Researcher: The target is a 4'-phosphopantetheinyl transferase superfamily protein from Mycoplasmatota: MNIGVDLVELNRFSSKNEKFFKRFMHEEEFAKFSQLNSKNQKIVYAASIWGIKEAMFKADNNYAKFAEFYIQRDENDQFWVHPNFDITISHTGRLLVAIVSKKNK

The starting nanobody, numbered sequentially along its chain, is: EVQLVESGGGVVQPGGSLRLSCVASRIDVELLRVAWYRQTPGNQRDWLATINLLDSQRYADSVKGRFTVSRDNAKNTVYLQMNSLRPEDTALYYCRDFEYDYWGQGTLVTVSS

Modeller: Each effect reported here rests on a computed assessment of a predicted interface, so neither structures nor outcomes are measured.

Researcher: Does the L31->Y variant lose affinity for the target?

Modeller: Yes, predicted affinity is lost. The binder's L31, in CDR1, rests against target K19, F20 and R23, and its backbone hydrogen-bonds to R23. With tyrosine the complex cannot be placed reliably, so the cause is unclear. The starting design remains the running best.

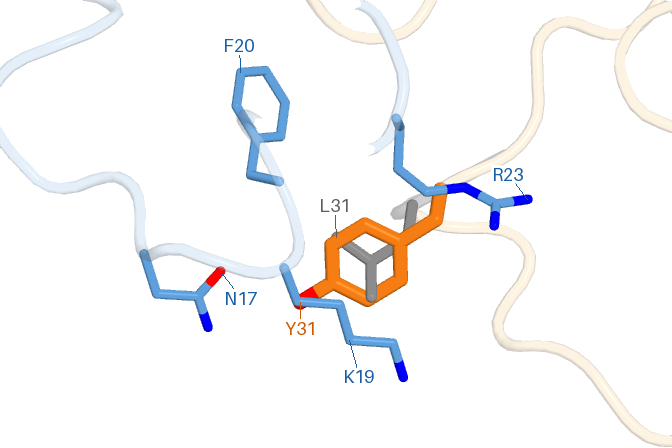
L31->Y near target K19, F20 and R23, with the old side chain gray, the new one orange and target residues blue. In every panel, a dashed line is a polar contact in that particular model; the text counts only contacts that most of the models share.

Researcher: Does L31->W + R33->H + R58->H make this a better binder?

Modeller: No, it is predicted to be far worse. Besides enlarging position 31, it replaces two binder arginines: R33 in CDR1, which touches target F66 and hydrogen-bonds to the A64 backbone, and R58 in CDR2, which lies against target K58. Histidine is shorter and mostly uncharged, but without a dependable pose no single mutation can be blamed.

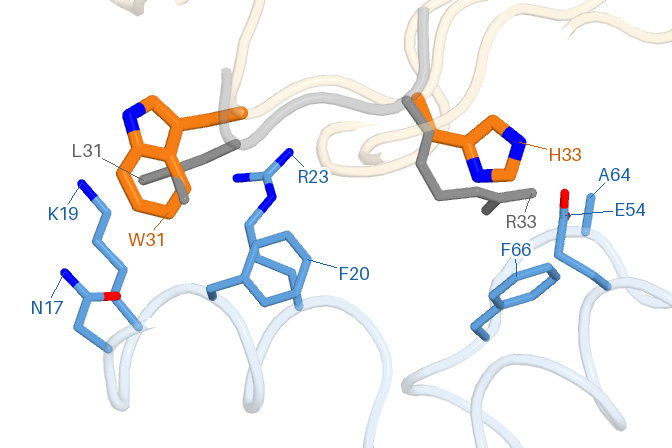
L31->W + R33->H, with target K19, F20, R23, A64 and F66.

Researcher: Does R33->Y + S56->D + F98->V compromise recognition of the target?

Modeller: No, predicted recognition improves, and this becomes the running best. Y33 gives up the A64 hydrogen bond but lies against target W50, E54, F57 and F66 and hydrogen-bonds to E54. Tyrosine plausibly suits an aromatic patch containing an acid. In CDR2, S56 has no lasting contact, whereas D56 forms a salt bridge with target R12. In CDR3, V98 keeps the phenylalanine's contacts with target F57 and A64.

Elsewhere, binder L53 reaches target F24 and binder E99 pairs with target R23, while L31 leaves F20. The three mutations share the credit.

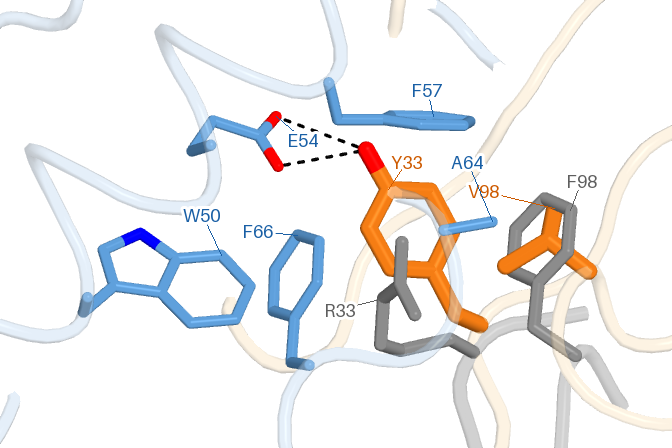
R33->Y + F98->V, with target W50, E54, F57, A64 and F66.

Researcher: Does L53->Q + D55->E, both in CDR2, cost affinity?

Modeller: Yes, modelled affinity falls. L53 contacts target F20, R23, F24 and W50, and glutamine keeps only F20 and W50. D55 just grazes target R12, and glutamate finds no regular partner. Binder D97 also loses its salt bridge to target R23. A polar amide may fit poorly among these rings, though this step doesn't isolate it.

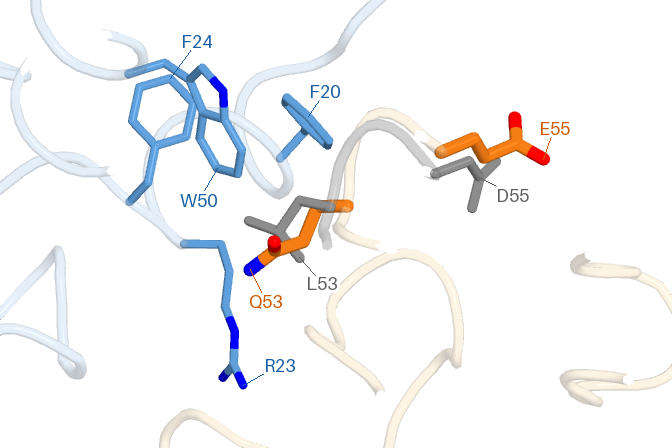
L53->Q + D55->E, with target F20, R23, F24 and W50.

Researcher: Does L54->K make the nanobody a better binder?

Modeller: No, a much worse one in the prediction. This CDR2 leucine nestles among target R12, F13, F20 and W50, with a backbone hydrogen bond to R12. The lysine variant has no trustworthy pose. I infer that a positive charge is unwelcome in a largely hydrophobic site beside an arginine.

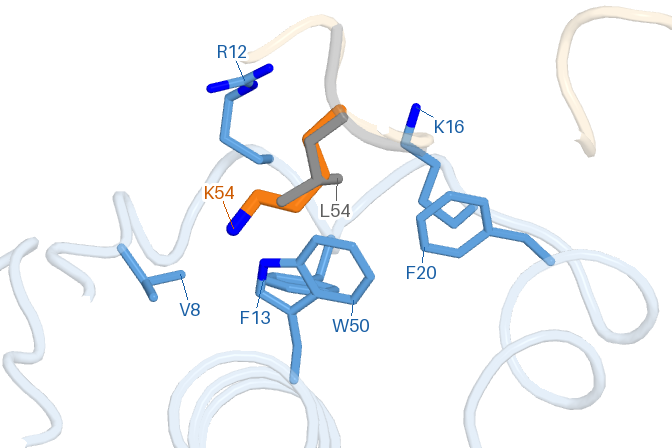
L54->K laid onto the earlier design's pose, with target R12, F13, F20 and W50.

Researcher: Does L31->W + D97->W + E99->Q compromise recognition?

Modeller: Yes, predicted recognition suffers badly. In the running best, the CDR3 acids D97 and E99 both form salt bridges with target R23, which L31 also touches. Removing both charges while adding two bulky rings may disrupt that neighbourhood, but the variant's placement is too uncertain to tell.

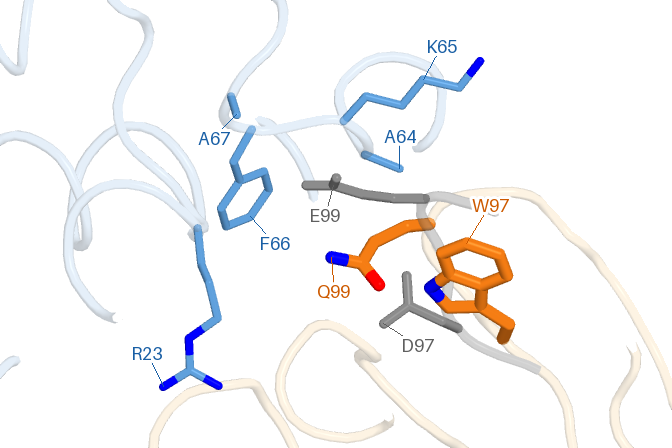
D97->W + E99->Q, with target R23, A64, K65 and F66.

Researcher: Does the Y33->F + L53->V + E99->V variant lose affinity?

Modeller: Yes, the expected loss is large. F33 touches the same target residues as tyrosine but lacks the hydroxyl that bonds to E54. The shorter V53 loses target R23 and F24, and binder L54 slips off W50. V99 trades its salt bridge for contact with target R23 and F66, plus backbone hydrogen bonds to K65 and F66. Binder V98 and D101 gain contacts too. The losses around the aromatic patch may outweigh these CDR3 gains, though the mutations can't be separated.

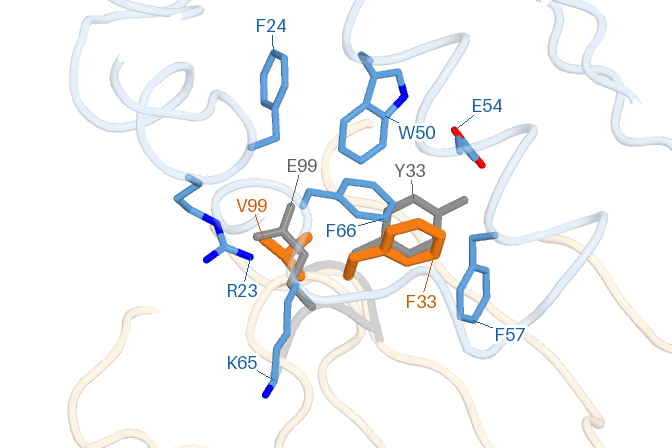
Y33->F + E99->V, with the old binder laid onto the new pose beside target R23, W50, E54, K65 and F66.

Researcher: Does Y33->G + L54->W give a better binder?

Modeller: No, the prediction is far worse, with no convincing arrangement of the complex. Glycine removes the ring and hydroxyl that meet target W50, E54, F57 and F66. Tryptophan is hydrophobic but may be too large for the leucine's place by target F13 and F20. Either could be responsible.

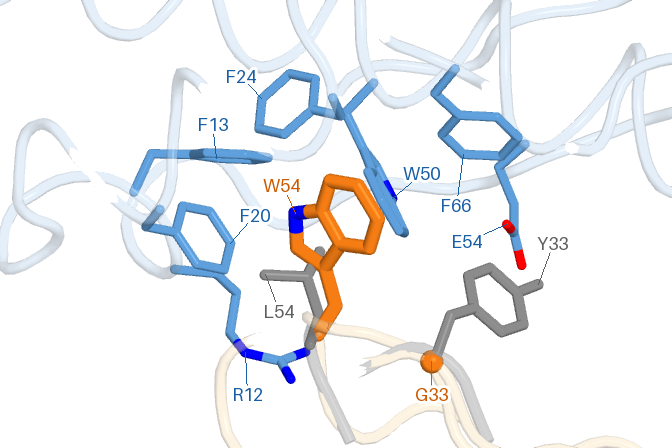
Y33->G + L54->W laid onto the earlier design's pose, with target F13, F20, W50, E54 and F66.

Researcher: Does L54->Q compromise recognition?

Modeller: Yes, modelled recognition drops sharply and the pose becomes uncertain. Glutamine is neutral, so charge alone is unlikely to explain the lysine result. The site formed by target R12, F13, F20 and W50 seems to need leucine's nonpolar surface and shape.

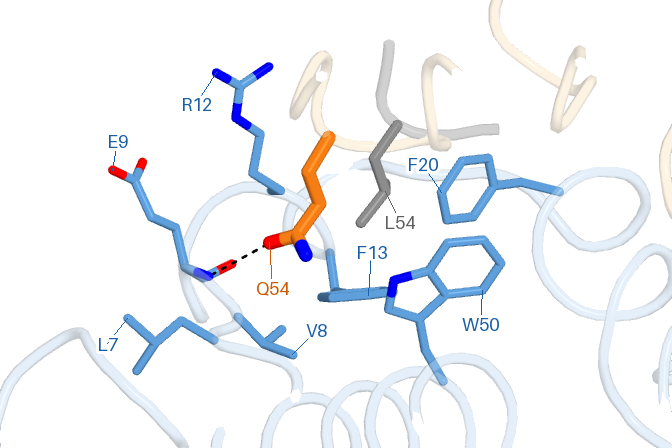
L54->Q, with target R12, F13, F20 and W50.

Researcher: Does the N52->E variant lose affinity?

Modeller: Yes, it is predicted to lose a great deal. N52, in CDR2, sits against target W50 and hydrogen-bonds to target E54. The variant has no reliable pose, but the chemistry suggests a reason: an amide that can donate a hydrogen bond gives way to a longer acid that would repel E54.

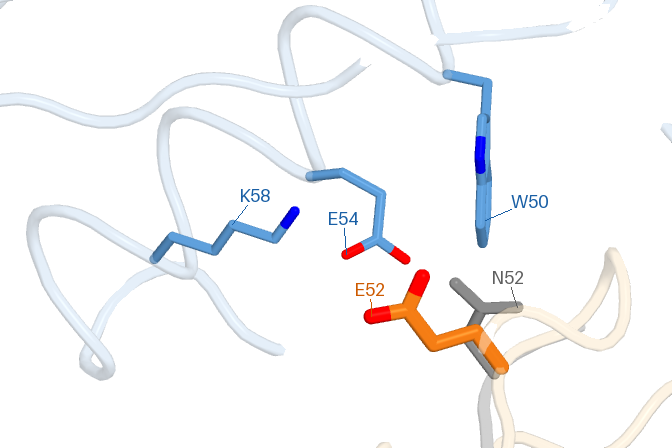
N52->E, with target W50, E54 and K58.

Researcher: Does Y33->R + L53->T + D97->Y make a better binder?

Modeller: No, a far worse one by computation, with its position unresolved. Restoring arginine removes the tyrosine from the aromatic patch, threonine offers target F20 and W50 less hydrophobic surface than leucine, and Y97 cannot form a salt bridge with target R23. Their separate costs are unknown.

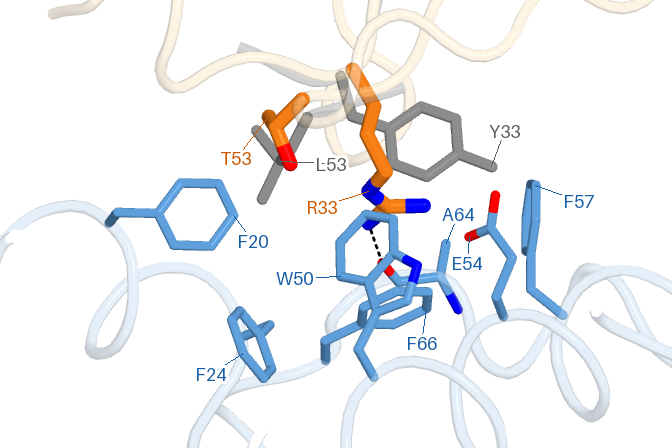
Y33->R + L53->T, with target F20, F24, W50, E54, F57 and F66.

Researcher: Does R58->D compromise recognition?

Modeller: Yes, predicted recognition weakens. Binder R58 lies against target K58 despite their like charges, so an acid might seem a natural partner. Yet the short aspartate makes no consistent contact with the target. Reversing a charge may achieve little when the side chain cannot reach.

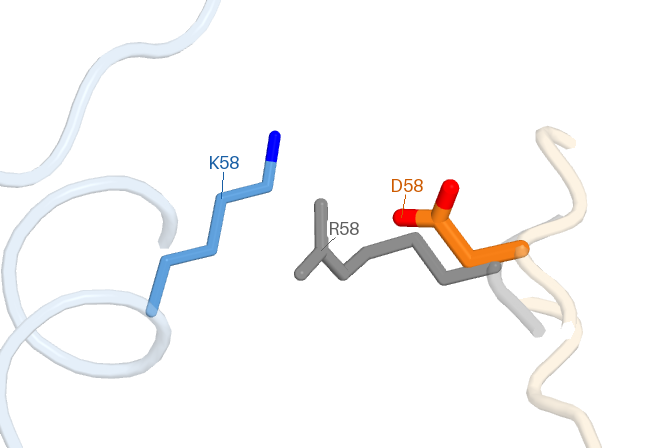
R58->D, with target K58.

Researcher: Does the L31->Y + L53->I variant lose affinity?

Modeller: Yes, computed affinity declines. Here Y31 does have a defined position: it keeps the leucine's contacts with target K19 and R23, adds F20 and hydrogen-bonds to N17. I53 retains target F20, F24 and W50 but loses R23. The contacts don't readily explain the decline, although it agrees with the result for L31->Y alone.

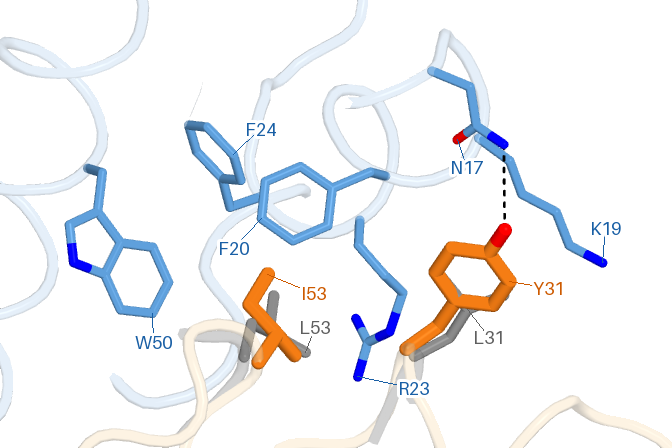
L31->Y + L53->I, with target N17, K19, F20, R23, F24 and W50.

Researcher: Does Y33->N + R58->H make this a better binder?

Modeller: No, it is expected to be much worse, and no clear pose emerges. Asparagine can donate a hydrogen bond but probably cannot cover target W50, F57 and F66 as tyrosine does. Histidine also changes the residue facing target K58, so the cause stays open.

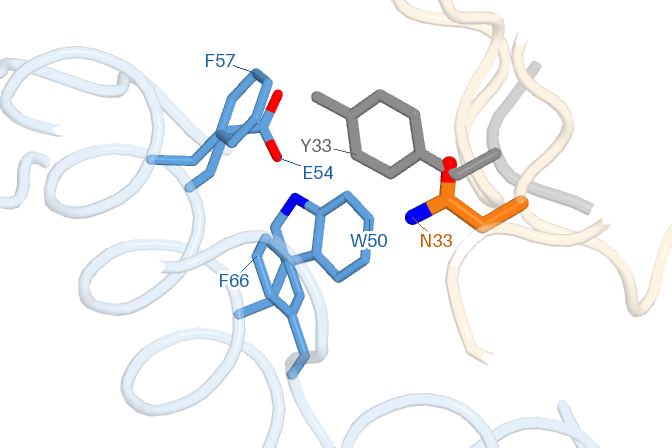
Y33->N, with target W50, E54, F57 and F66.

Researcher: Does L53->Y + L54->I + D56->Y compromise recognition?

Modeller: Yes, severely in the prediction, which leaves the placement in doubt. Both leucines facing target F20 and W50 change shape, one to a ring and one to a side chain branched nearer the backbone. The salt bridge from D56 to target R12 is no longer possible either. All three replacements offer hydrophobic surface, which suggests that this alone isn't enough for CDR2.

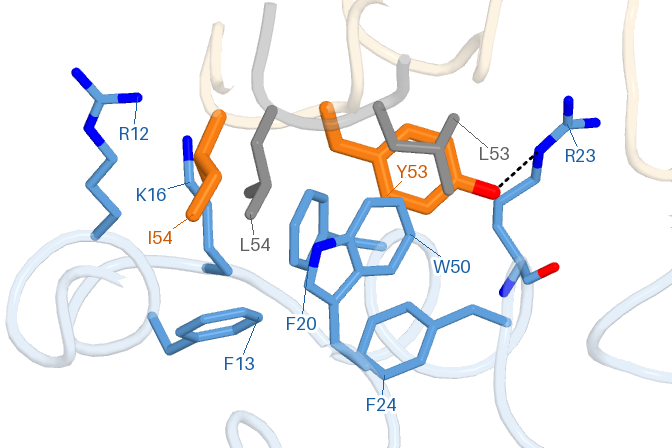
L53->Y + L54->I, with target R12, F13, F20, F24 and W50.

Researcher: Does the L32->V variant lose affinity?

Modeller: No, predicted affinity is about preserved. Either side chain at this CDR1 position only brushes target R23. The binder's L53 loses target F24 and its D97 loses the R23 salt bridge, so those contacts may be dispensable. The running best keeps L32.

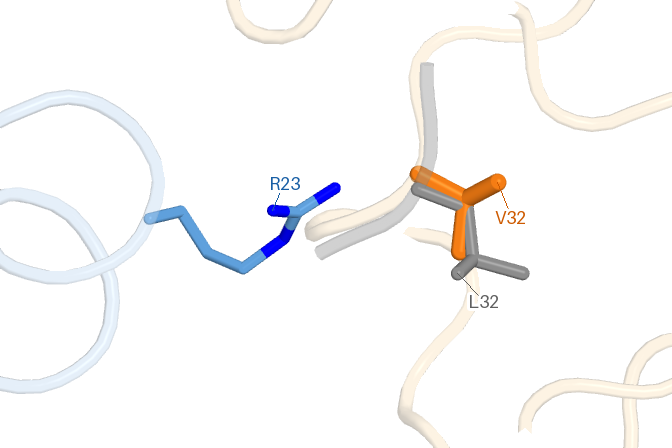
L32->V, with target R23.

Researcher: Does Y33->K + E99->Y produce a better binder?

Modeller: No, it is modelled as far worse, without a credible pose. Lysine could in principle pair with target E54, but it has no ring to lay against the surrounding aromatics. Y99 replaces the acid between target R23 and K65 with a bulky group. Neither effect is isolated.

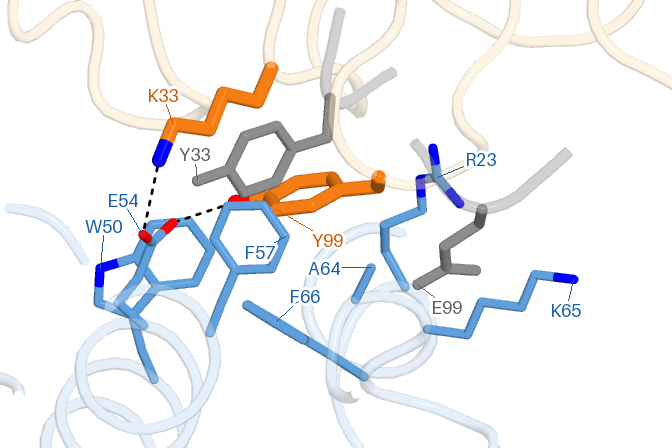
Y33->K + E99->Y, with target R23, W50, E54, F57, K65 and F66.

Researcher: Does E99->L compromise recognition?

Modeller: No, predicted recognition improves, and this joins the earlier three mutations in the running best. Glutamate forms a salt bridge with target R23 and touches K65, whereas leucine lies against R23 and F66. Binder I27 now reaches R23, and binder Y37 and R96 hydrogen-bond to target N61, while L53 loses F24.

Hydrophobic contact with the arginine's chain and the phenylalanine's ring seems worth more here than the charge pair. The poor outcome with V99, which touches the same residues, may therefore come from its companion mutations.

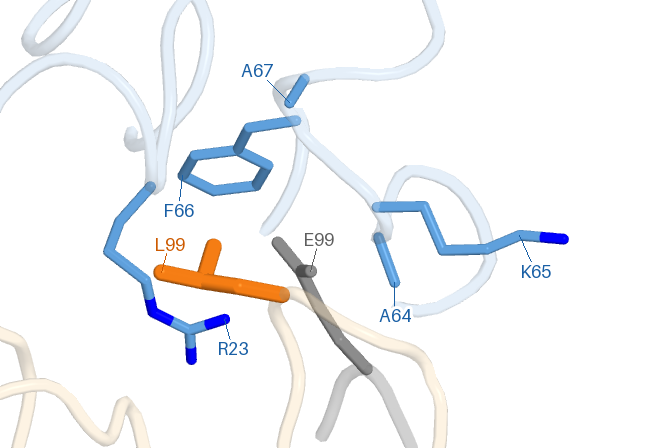
E99->L, with target R23, K65 and F66.

Researcher: Does the V98->Y + Y100->D variant lose affinity?

Modeller: No, it gains predicted affinity and becomes the running best. Like the valine it replaces, Y98 contacts target F57 and shares a backbone hydrogen bond with K65, though it loses A64. Y100, also in CDR3, only skims target R23 and K65, whereas D100 forms a salt bridge with R23. Binder L31 regains target F20, while binder Y37 and R58 lose their contacts with target N61 and K58. An acid near R23 alongside L99 is a plausible reason for the gain, but neither mutation appears alone.

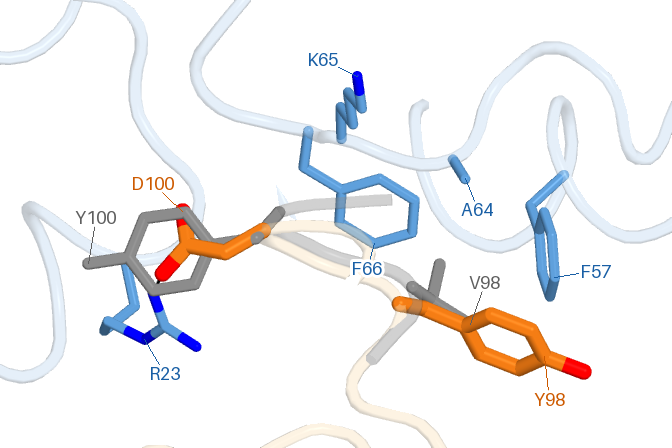
V98->Y + Y100->D, with target R23, F57, A64, K65 and F66.

Researcher: Which design is best overall?

Modeller: That last one, which carries R33->Y + S56->D + F98->Y + E99->L + Y100->D relative to the start. It is predicted to bind far better, with a confidently modelled interface. Its sequence is: EVQLVESGGGVVQPGGSLRLSCVASRIDVELLYVAWYRQTPGNQRDWLATINLLDDQRYADSVKGRFTVSRDNAKNTVYLQMNSLRPEDTALYYCRDYLDDYWGQGTLVTVSS

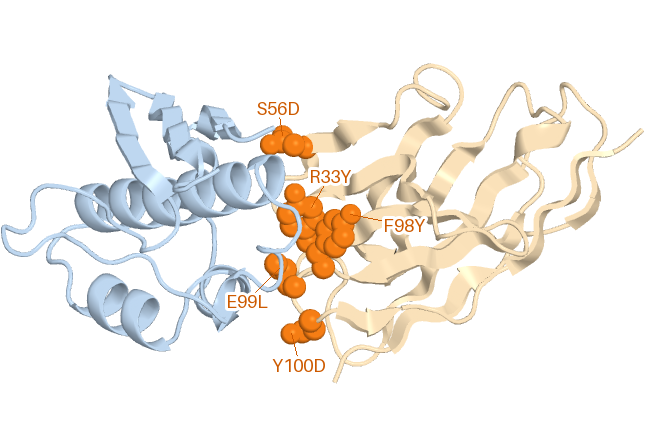
The final complex, with the target pale blue, the binder pale orange and side chains that differ from the start as orange spheres.

Researcher: What does this target want from a binder?

Modeller: The predictions favor well-fitted hydrophobic side chains on its aromatic helical surface. That means leucines at binder positions 53 and 54 against target F20 and W50, and tyrosine at 33 among W50, F57 and F66. Target E54 appears to want neutral hydrogen-bond donors, supplied by binder Y33 and N52.

Around target R23, they favor leucines at binder positions 31 and 99 and aspartates at 97 and 100. Another aspartate at 56 pairs with target R12, and position 98 meets target F57 with valine or tyrosine. The support for 33, 56, 97, 98 and 100 comes only from combined mutations.

They disfavor polar or charged residues at binder position 54, glutamate at 52, aspartate at 58 and large rings at 31. Every step that replaces Y33 or L53 also ranks lower, though always with other mutations present.